Designing a minibinder against Maturase K

The target is Maturase K from Rotaria, possibly just one domain of the protein.

Target sequence: MTYLEKLTLYLRLHDRNIFVNGTHLHREILMHMSQLHTFIFYISTEIEINDSIDRLSDNDIQQTFTNIGYHRVACAVNYYHKSKAICHVFSLPFVFDRLIKICNHFPAAIYEHVTELTILDDILFNYEFIVRIRKAFPSLNDLTIVILQPPSDEFGEDELRENQSIAIMKYLHLTGLATSYESDDYL

The site centres on a strand near the target's N-terminus, with a neighbouring helix contributing E28, I29, H32 and M33 to the surface.

Starting binder, 64 residues: MATDLRIEAFDADATLYVEDDKLIFVFGGDKFKADKNDEEEIEALASALKDFGIDAEASPEDED

In silico complex, binder last:
């Protein structure tokens, strides 16, 4: 009898109202596939939130995987702007070649196959951060950093009263990260 | 024998679940189904996803 033994998923999801976590994966997929020997995944969920929703931590999401017996999993939750959040859940070792919109404080791992990385950084880009990136992403070719900054005077007081912070997305494209870093110049 | 399935979808409103022994992938309102125990249907699912522009592949597992 032929059956599905290995499933590999790379999904970046939006237009949802809840994060995909271990409970959802178990209920929707894994409990129905007892013959599945290998499940390799990266799933991110970007949602809109409001002020009345309690924030979830990385550990809250991690626990949902521990509860279903999945221990080689990493999770990262990032809240940005006043109303947006993104949750990343993925199996280890990380086998995919892209990692998009992960937070500055990404899970400790060696991402041996990642060649394209996009990071949401809510503070200014610094040298210590580049050292961490070089160690964690040895095959990196393309680095994009989306820098979130305080409000500028151009926005004034129109309808941008989402507290005192206005996110201004800025892309800084770096190629040949290892080469540029070795020059000891500013990145 | 066994079948390996890989699906990679970016920036998608997608859902994957199992119902009545069928693997169901929903993408942009279109629904793709395959019996999870039928290699030909799983291969057809991957092919249909490729035609739709989704990076997907199904392959038989190498014999040991």
């Amino acid at each position: 009898m032929t059956y599905l033994e290995k499933l590999t998923l790379y999904l970046r999801l939006h237009d949802r109202n809840i994060f995909v976590n271990g409970t959802h994966l178990h209920r929707e997929i894994l409990m129905h596939m007892s013959q599945l020997h290998t499940f390799i995944f990266y799933i991110s969920t970007e949602i809109e939130i409001n002020d009345s929703i309690d924030r979830l931590s990385d550990n809250d999401i991690q626990q949902t995987f521990t509860n279903i017996g999945y221990h080689r999993v990493a999770c990262a939750v990032n809240y940005y702007h006043k109303s947006k959040a993104i949750c990343h859940v993925f199996s280890l070792p990380f086998v995919f070649d892209r990692l998009i919109k992960i937070c500055n404080h990404f899970p400790a791992a060696i991402y041996e196959h990642v060649t394209e990385l996009t990071i949401l950084d809510d503070i200014l880009f610094n040298y210590e951060f580049i050292v961490r990136i070089r160690k964690a992403f040895p095959s990196l070719n393309d680095l994009t950093i989306v820098i979130l900054q305080p409000p500028s005077d151009e926005f004034g007081e129109d309808e941008l009263r989402e507290n005192q912070s206005i996110a201004i997305m800025k892309y800084l494209h770096l190629t040949g990260l290892a080469t540029s870093y070795e020059s000891d110049d500013y990145l | 024998m066994a079948t390996d399935l890989r699906i990679e979808a970016f920036d998608a409103d997608a859902t994957l679940y199992v119902e009545d022994d069928k693997l169901i992938f929903v993408f942009g309102g279109d629904k793709f189904k395959a019996d999870k125990n039928d290699e030909e249907e799983i291969e057809a699912l991957a092919s249909a996803l490729k035609d739709f522009g989704i990076d997907a592949e199904a392959s038989p597992e190498d014999e040991d």

The binder's first strand pairs with the target strand through backbone hydrogen bonds, and its second strand meets the helix. All structures and binding changes here are computed predictions, not laboratory measurements. Each design applies edits to the current lead, the best binder so far.

1. T3→L makes predicted binding much stronger. Threonine, in the binder's first strand, forms backbone hydrogen bonds with target Y3 and E5. Leucine keeps these, adds a backbone bond to target K6 and rests against T2. Its larger nonpolar side chain may seat this end of the strand better, although binder D11 and A12 lose backbone bonds farther along. This becomes the current lead.

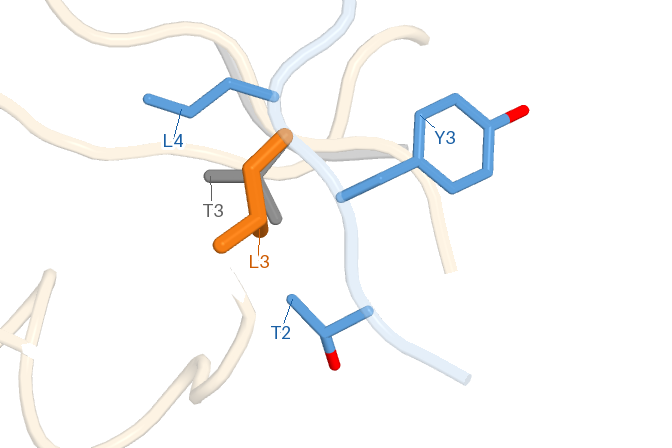
T3→L beside target T2, Y3 and L4, with the old side chain gray, the new one orange and target residues blue. Only one of the repeated predictions is pictured each time, with dashes for its possible hydrogen bonds; the text counts only contacts that most of the models share.

2. Once A2→V is adopted, the binder is predicted to hold the target far more loosely. Alanine touches target Y3 and E5, whereas valine keeps only E5. A branched side chain may fit poorly at the start of the strand. The edit is dropped.

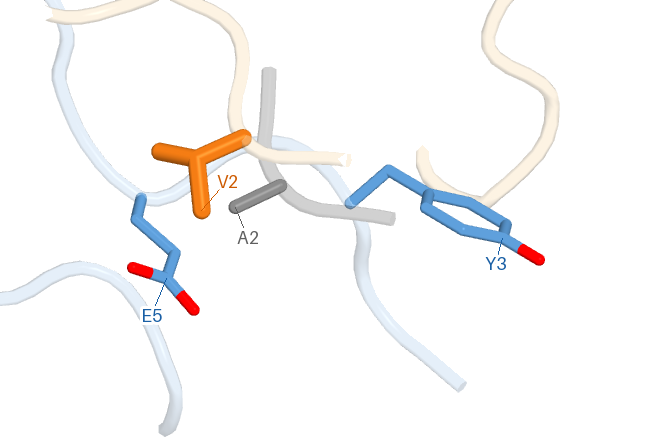
A2→V beside target Y3 and E5.

3. Following F10→Y, predicted binding is enhanced. In the loop after the first strand, phenylalanine contacts target Y10, R12, R98 and I100, and tyrosine retains only Y10 and R98. Its hydroxyl may suit these partly polar surroundings, but the contacts do not explain the gain. The current lead now carries T3→L + F10→Y.

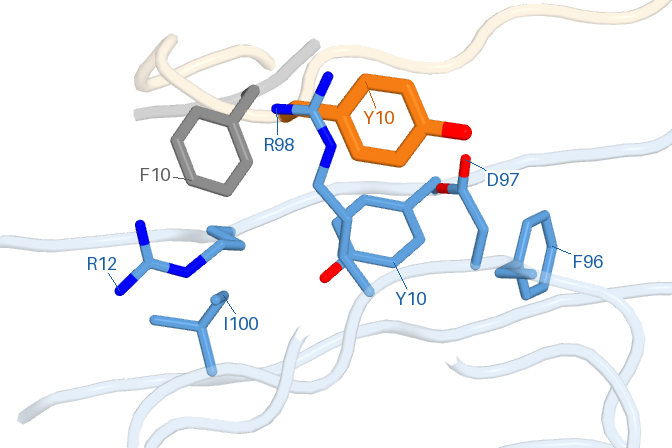
F10→Y among target Y10, R12, F96, D97, R98 and I100.

4. The mutant R6→H + Y10→L + V18→A + L23→V is classed as strongly affinity-reducing in the prediction. Binder H6 still meets target T8, and binder A18 keeps the backbone bond to target E28. Binder L10 trades target R98 for R12, while V23, in the third strand, loses target M33 and only grazes L4. Binder M1 also loses its backbone pairing. No single edit can be blamed, and none is kept.

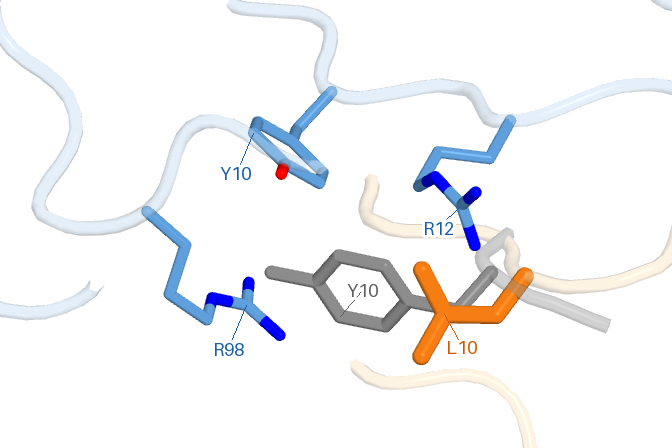
Y10→L near target Y10, R12 and R98, with the old binder laid onto the new pose.

5. For L3→T + D4→S + Y10→F + A12→D, the computed annotation is affinity-reducing. Binder position 3 loses target T2 and its backbone bond to Y3, and position 10 exchanges target Y10 for I100. Binder S4 still meets target K6, and binder D12 makes only faint contact. Undoing both earlier gains probably accounts for the decline, though these edits are not separated. The current lead stands.

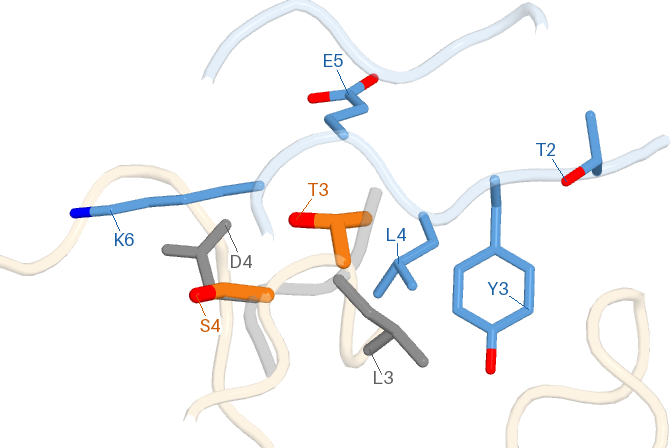
L3→T + D4→S along target T2 through K6.

6. When T15→E is introduced, the modelled complex is about as tight as before. On the second strand, threonine's hydrogen bond to target R16 gives way to a salt bridge, plus contact with target L13. The cost of stripping water from the charges may offset their attraction. The edit is not kept.

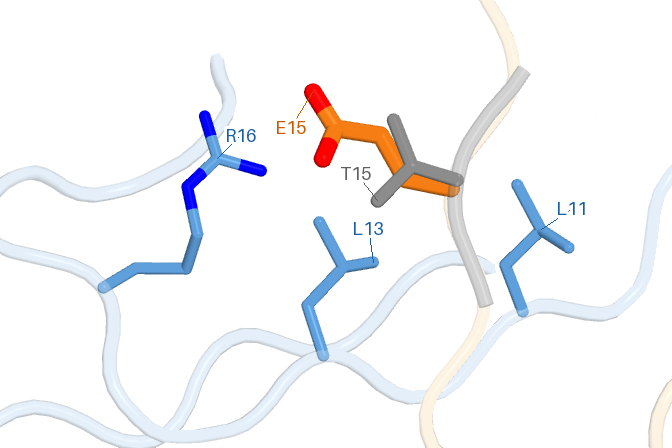
T15→E near target L11, L13 and R16.

7. L16→A makes little difference to predicted binding. This second-strand leucine lies against target L7 and L9, while alanine merely brushes L11 and I29. A new backbone bond from binder A14 to target R12 may help compensate for the lost hydrophobic contact. The current lead keeps leucine.

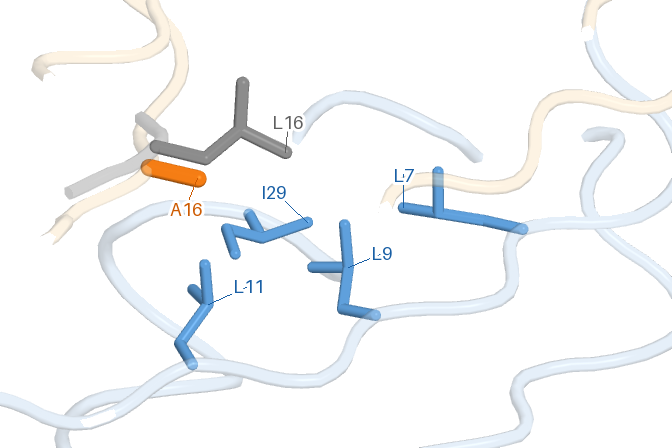
L16→A among target L7, L9, L11 and I29.

8. With L5→A in place, the binder is expected to bind far more loosely. Leucine sits midway along the first strand, its backbone bonded to target K6 and T8 and its side chain nestled against L4 and L7. The alanine variant cannot be placed reliably, so its contacts are unknown. The leucine probably anchors the strand pairing, and it stays.

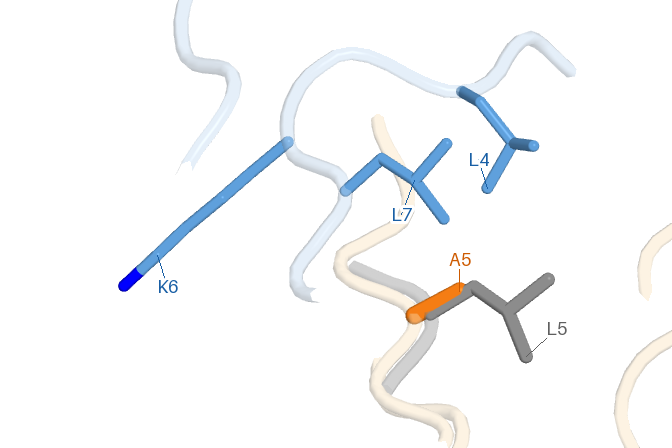
L5→A beside target L4, K6 and L7.

9. After D4→E, computed binding is essentially unaltered. Both acids lie against target K6, and the longer glutamate also forms a salt bridge with it. As at binder position 15, an added charge pair brings no clear benefit, and the edit is set aside.

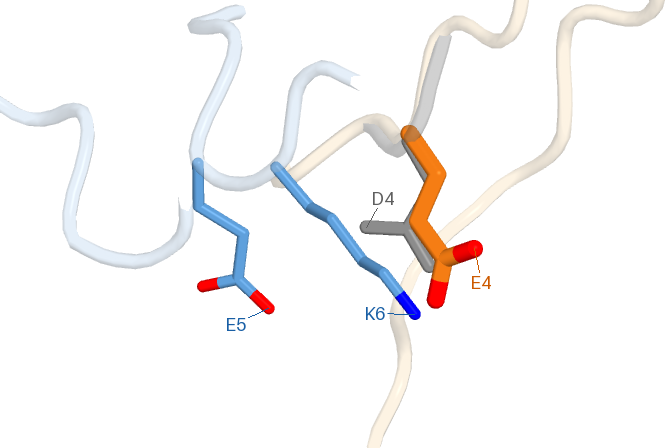
D4→E beside target E5 and K6.

10. The prediction classes A2→G + L5→M + D11→L + A12→L as strongly affinity-reducing. Glycine, lacking a side chain, scarcely reaches target Y3 and E5. Methionine keeps the backbone bonds and target L7 but loses L4, and binder M1 comes unpaired. The loop leucines gain contacts at target R12 and H14, which apparently cannot make up for a loosened strand start. Individual effects remain unresolved, and the design is dropped.

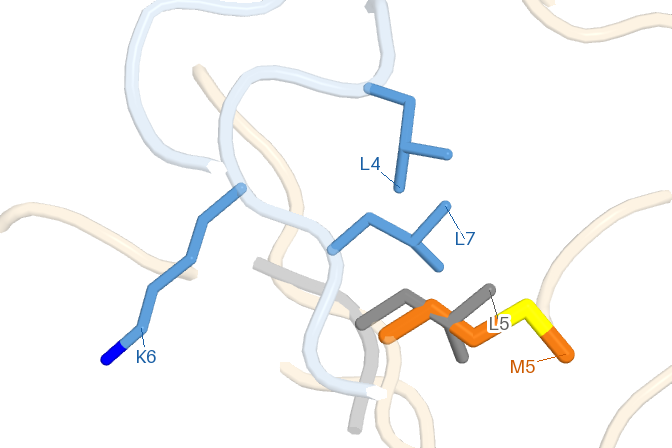
L5→M beside target L4, K6 and L7.

11. D4→S + L5→P + E8→L + E39→A is annotated as greatly reducing predicted affinity. The original residues meet target K6, L4 and L7, Y10 and F96, and T2, but the variant has no dependable placement to compare. Proline is the likeliest culprit, since it removes the leucine side chain and lacks the amide hydrogen used in strand pairing, though the other edits may contribute. None is carried forward.

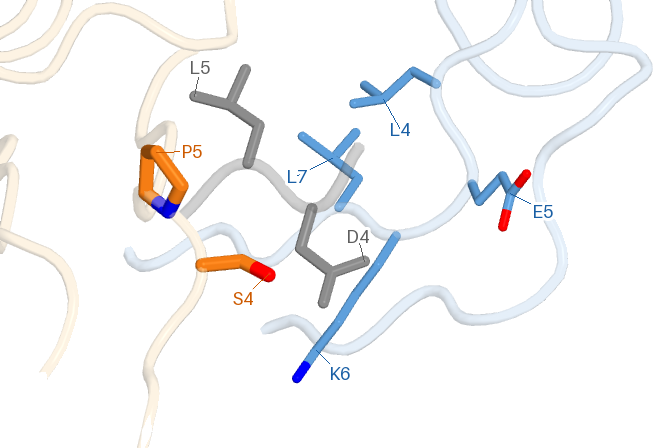
L5→P + D4→S along target L4 through L7.

12. When E39→K is introduced, the predicted complex is about as stable as before. Either residue, on the binder's first helix, touches target T2. That partner is uncharged, which may be why charge reversal matters little. The current lead is unchanged.

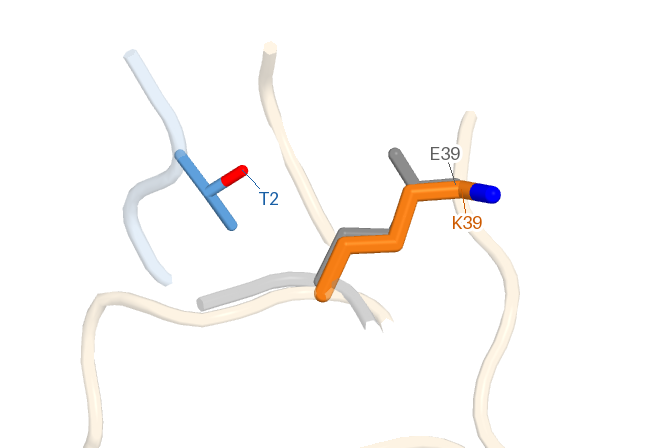
E39→K beside target T2.

13. R6→Y makes predicted binding much weaker. Both side chains contact target T8, but binder A2, L3 and I7 lose their packing against target Y3, T2 and L9, respectively. New salt bridges elsewhere do not rescue the design. A rigid ring may disturb the strand where a flexible, positive side chain fits, which is also consistent with the histidine in design 4. The edit is discarded.

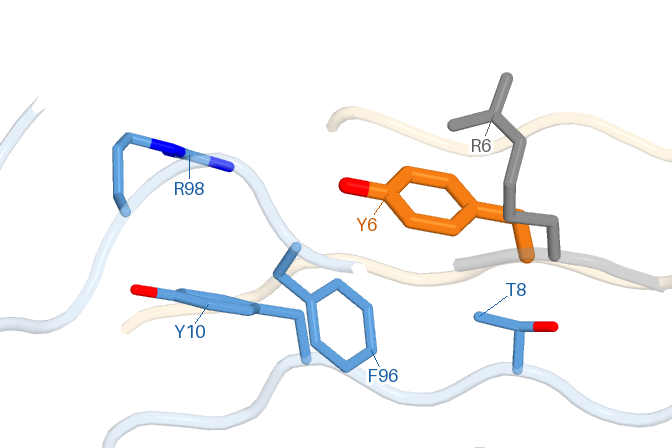
R6→Y near target T8, Y10, F96 and R98.

14. Once R6→K + E8→L + A12→F + D21→G is adopted, the binder is predicted to bind more tightly. The partners stay the same: lysine meets target T8, leucine lies against target Y10 and F96, phenylalanine skims target R12, and binder position 21 has no lasting contact. Elsewhere, binder N37 gains a hydrogen bond to the target T2 backbone, and binder D13 no longer sits near the like-charged target D15. Leucine plausibly suits the aromatic patch better than glutamate, but no edit can be credited alone. All four enter the current lead.

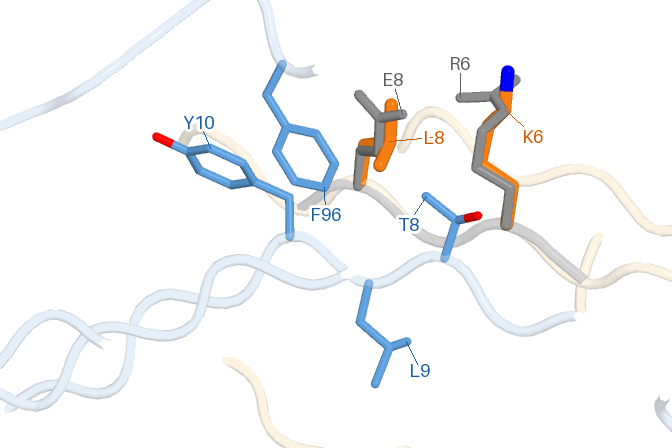
E8→L + R6→K near target T8, L9, Y10 and F96.

15. Following T15→E on this new lead, modelled binding is again largely unaltered. Threonine already touches target L13, and glutamate adds the salt bridge to target R16. That pairing has now made little difference in two backgrounds, and threonine stays.

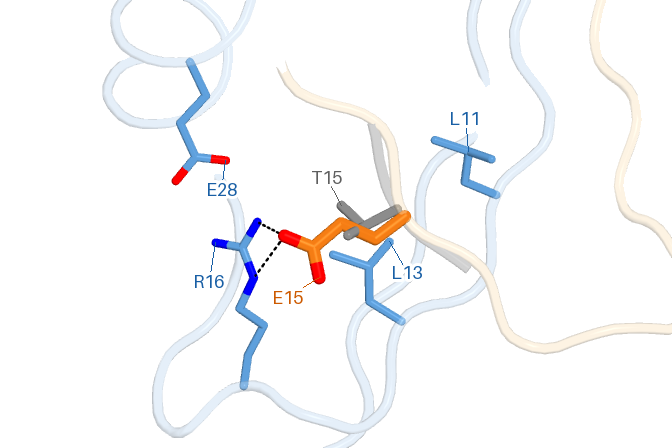
T15→E near target L11, L13, R16 and E28.

16. The mutant L23→V is predicted to be roughly affinity-neutral. Leucine fits against target L4 and M33, which the shorter valine hardly reaches, while binder L16 gains target I29. This suggests that L23→V alone does not explain design 4, although the background differs. The edit is not kept.

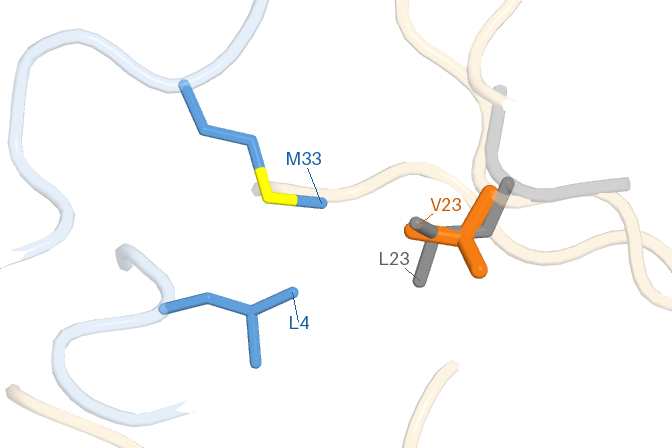
L23→V beside target L4 and M33.

17. For L3→K, the computed verdict is affinity-reducing. Lysine keeps contact with target T2 and forms a salt bridge with E5, but loses the backbone bond to Y3. Binder M1 also loses its backbone bonds to target M1 and Y3. The charge pair seems a poor trade for a frayed strand end, so leucine stays.

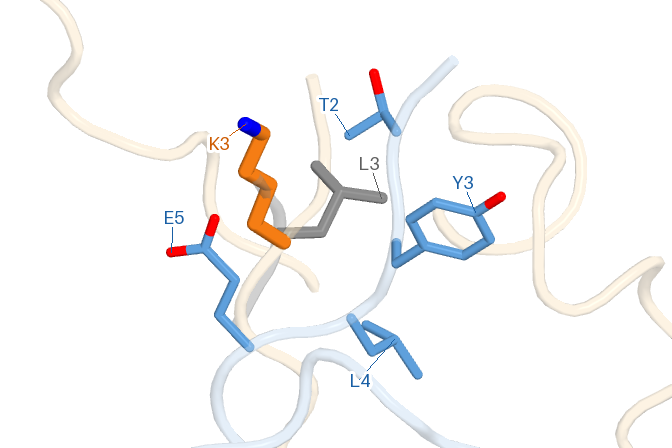
L3→K beside target T2, Y3, L4 and E5.

The best binder overall is design 14, carrying T3→L + R6→K + E8→L + F10→Y + A12→F + D21→G. Its predicted binding is far stronger than the starting binder's, and its interface is modelled with confidence.

Final sequence: MALDLKILAYDFDATLYVEDGKLIFVFGGDKFKADKNDEEEIEALASALKDFGIDAEASPEDED

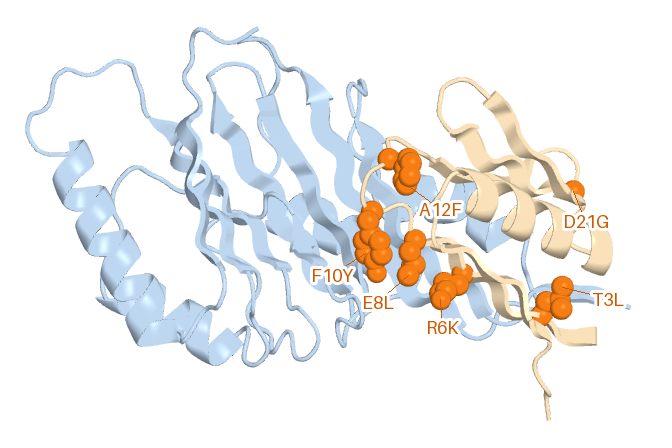
The final complex, with the target pale blue, the binder pale orange and side chains that differ from the start as orange spheres.

Against this target, the predictions favor a first strand paired all the way from target M1 to Y10. In the binder, they favor a small alanine at position 2, leucine at 3 against target T2, and leucine at 5 against target L4 and L7. Binder position 6 does best with flexible, positive arginine or lysine, and position 10 with tyrosine beside target Y10 and R98. Leucine at binder position 8 is supported only as part of a group, while positions 4, 15, 16, 23 and 39 tolerate the single edits tried.

The predictions disfavor valine at binder position 2, threonine or lysine at 3, alanine and probably proline at 5, and tyrosine at 6. Added salt bridges bring no clear predicted gain, so the priority is continuous backbone pairing supported by well-fitted nonpolar side chains.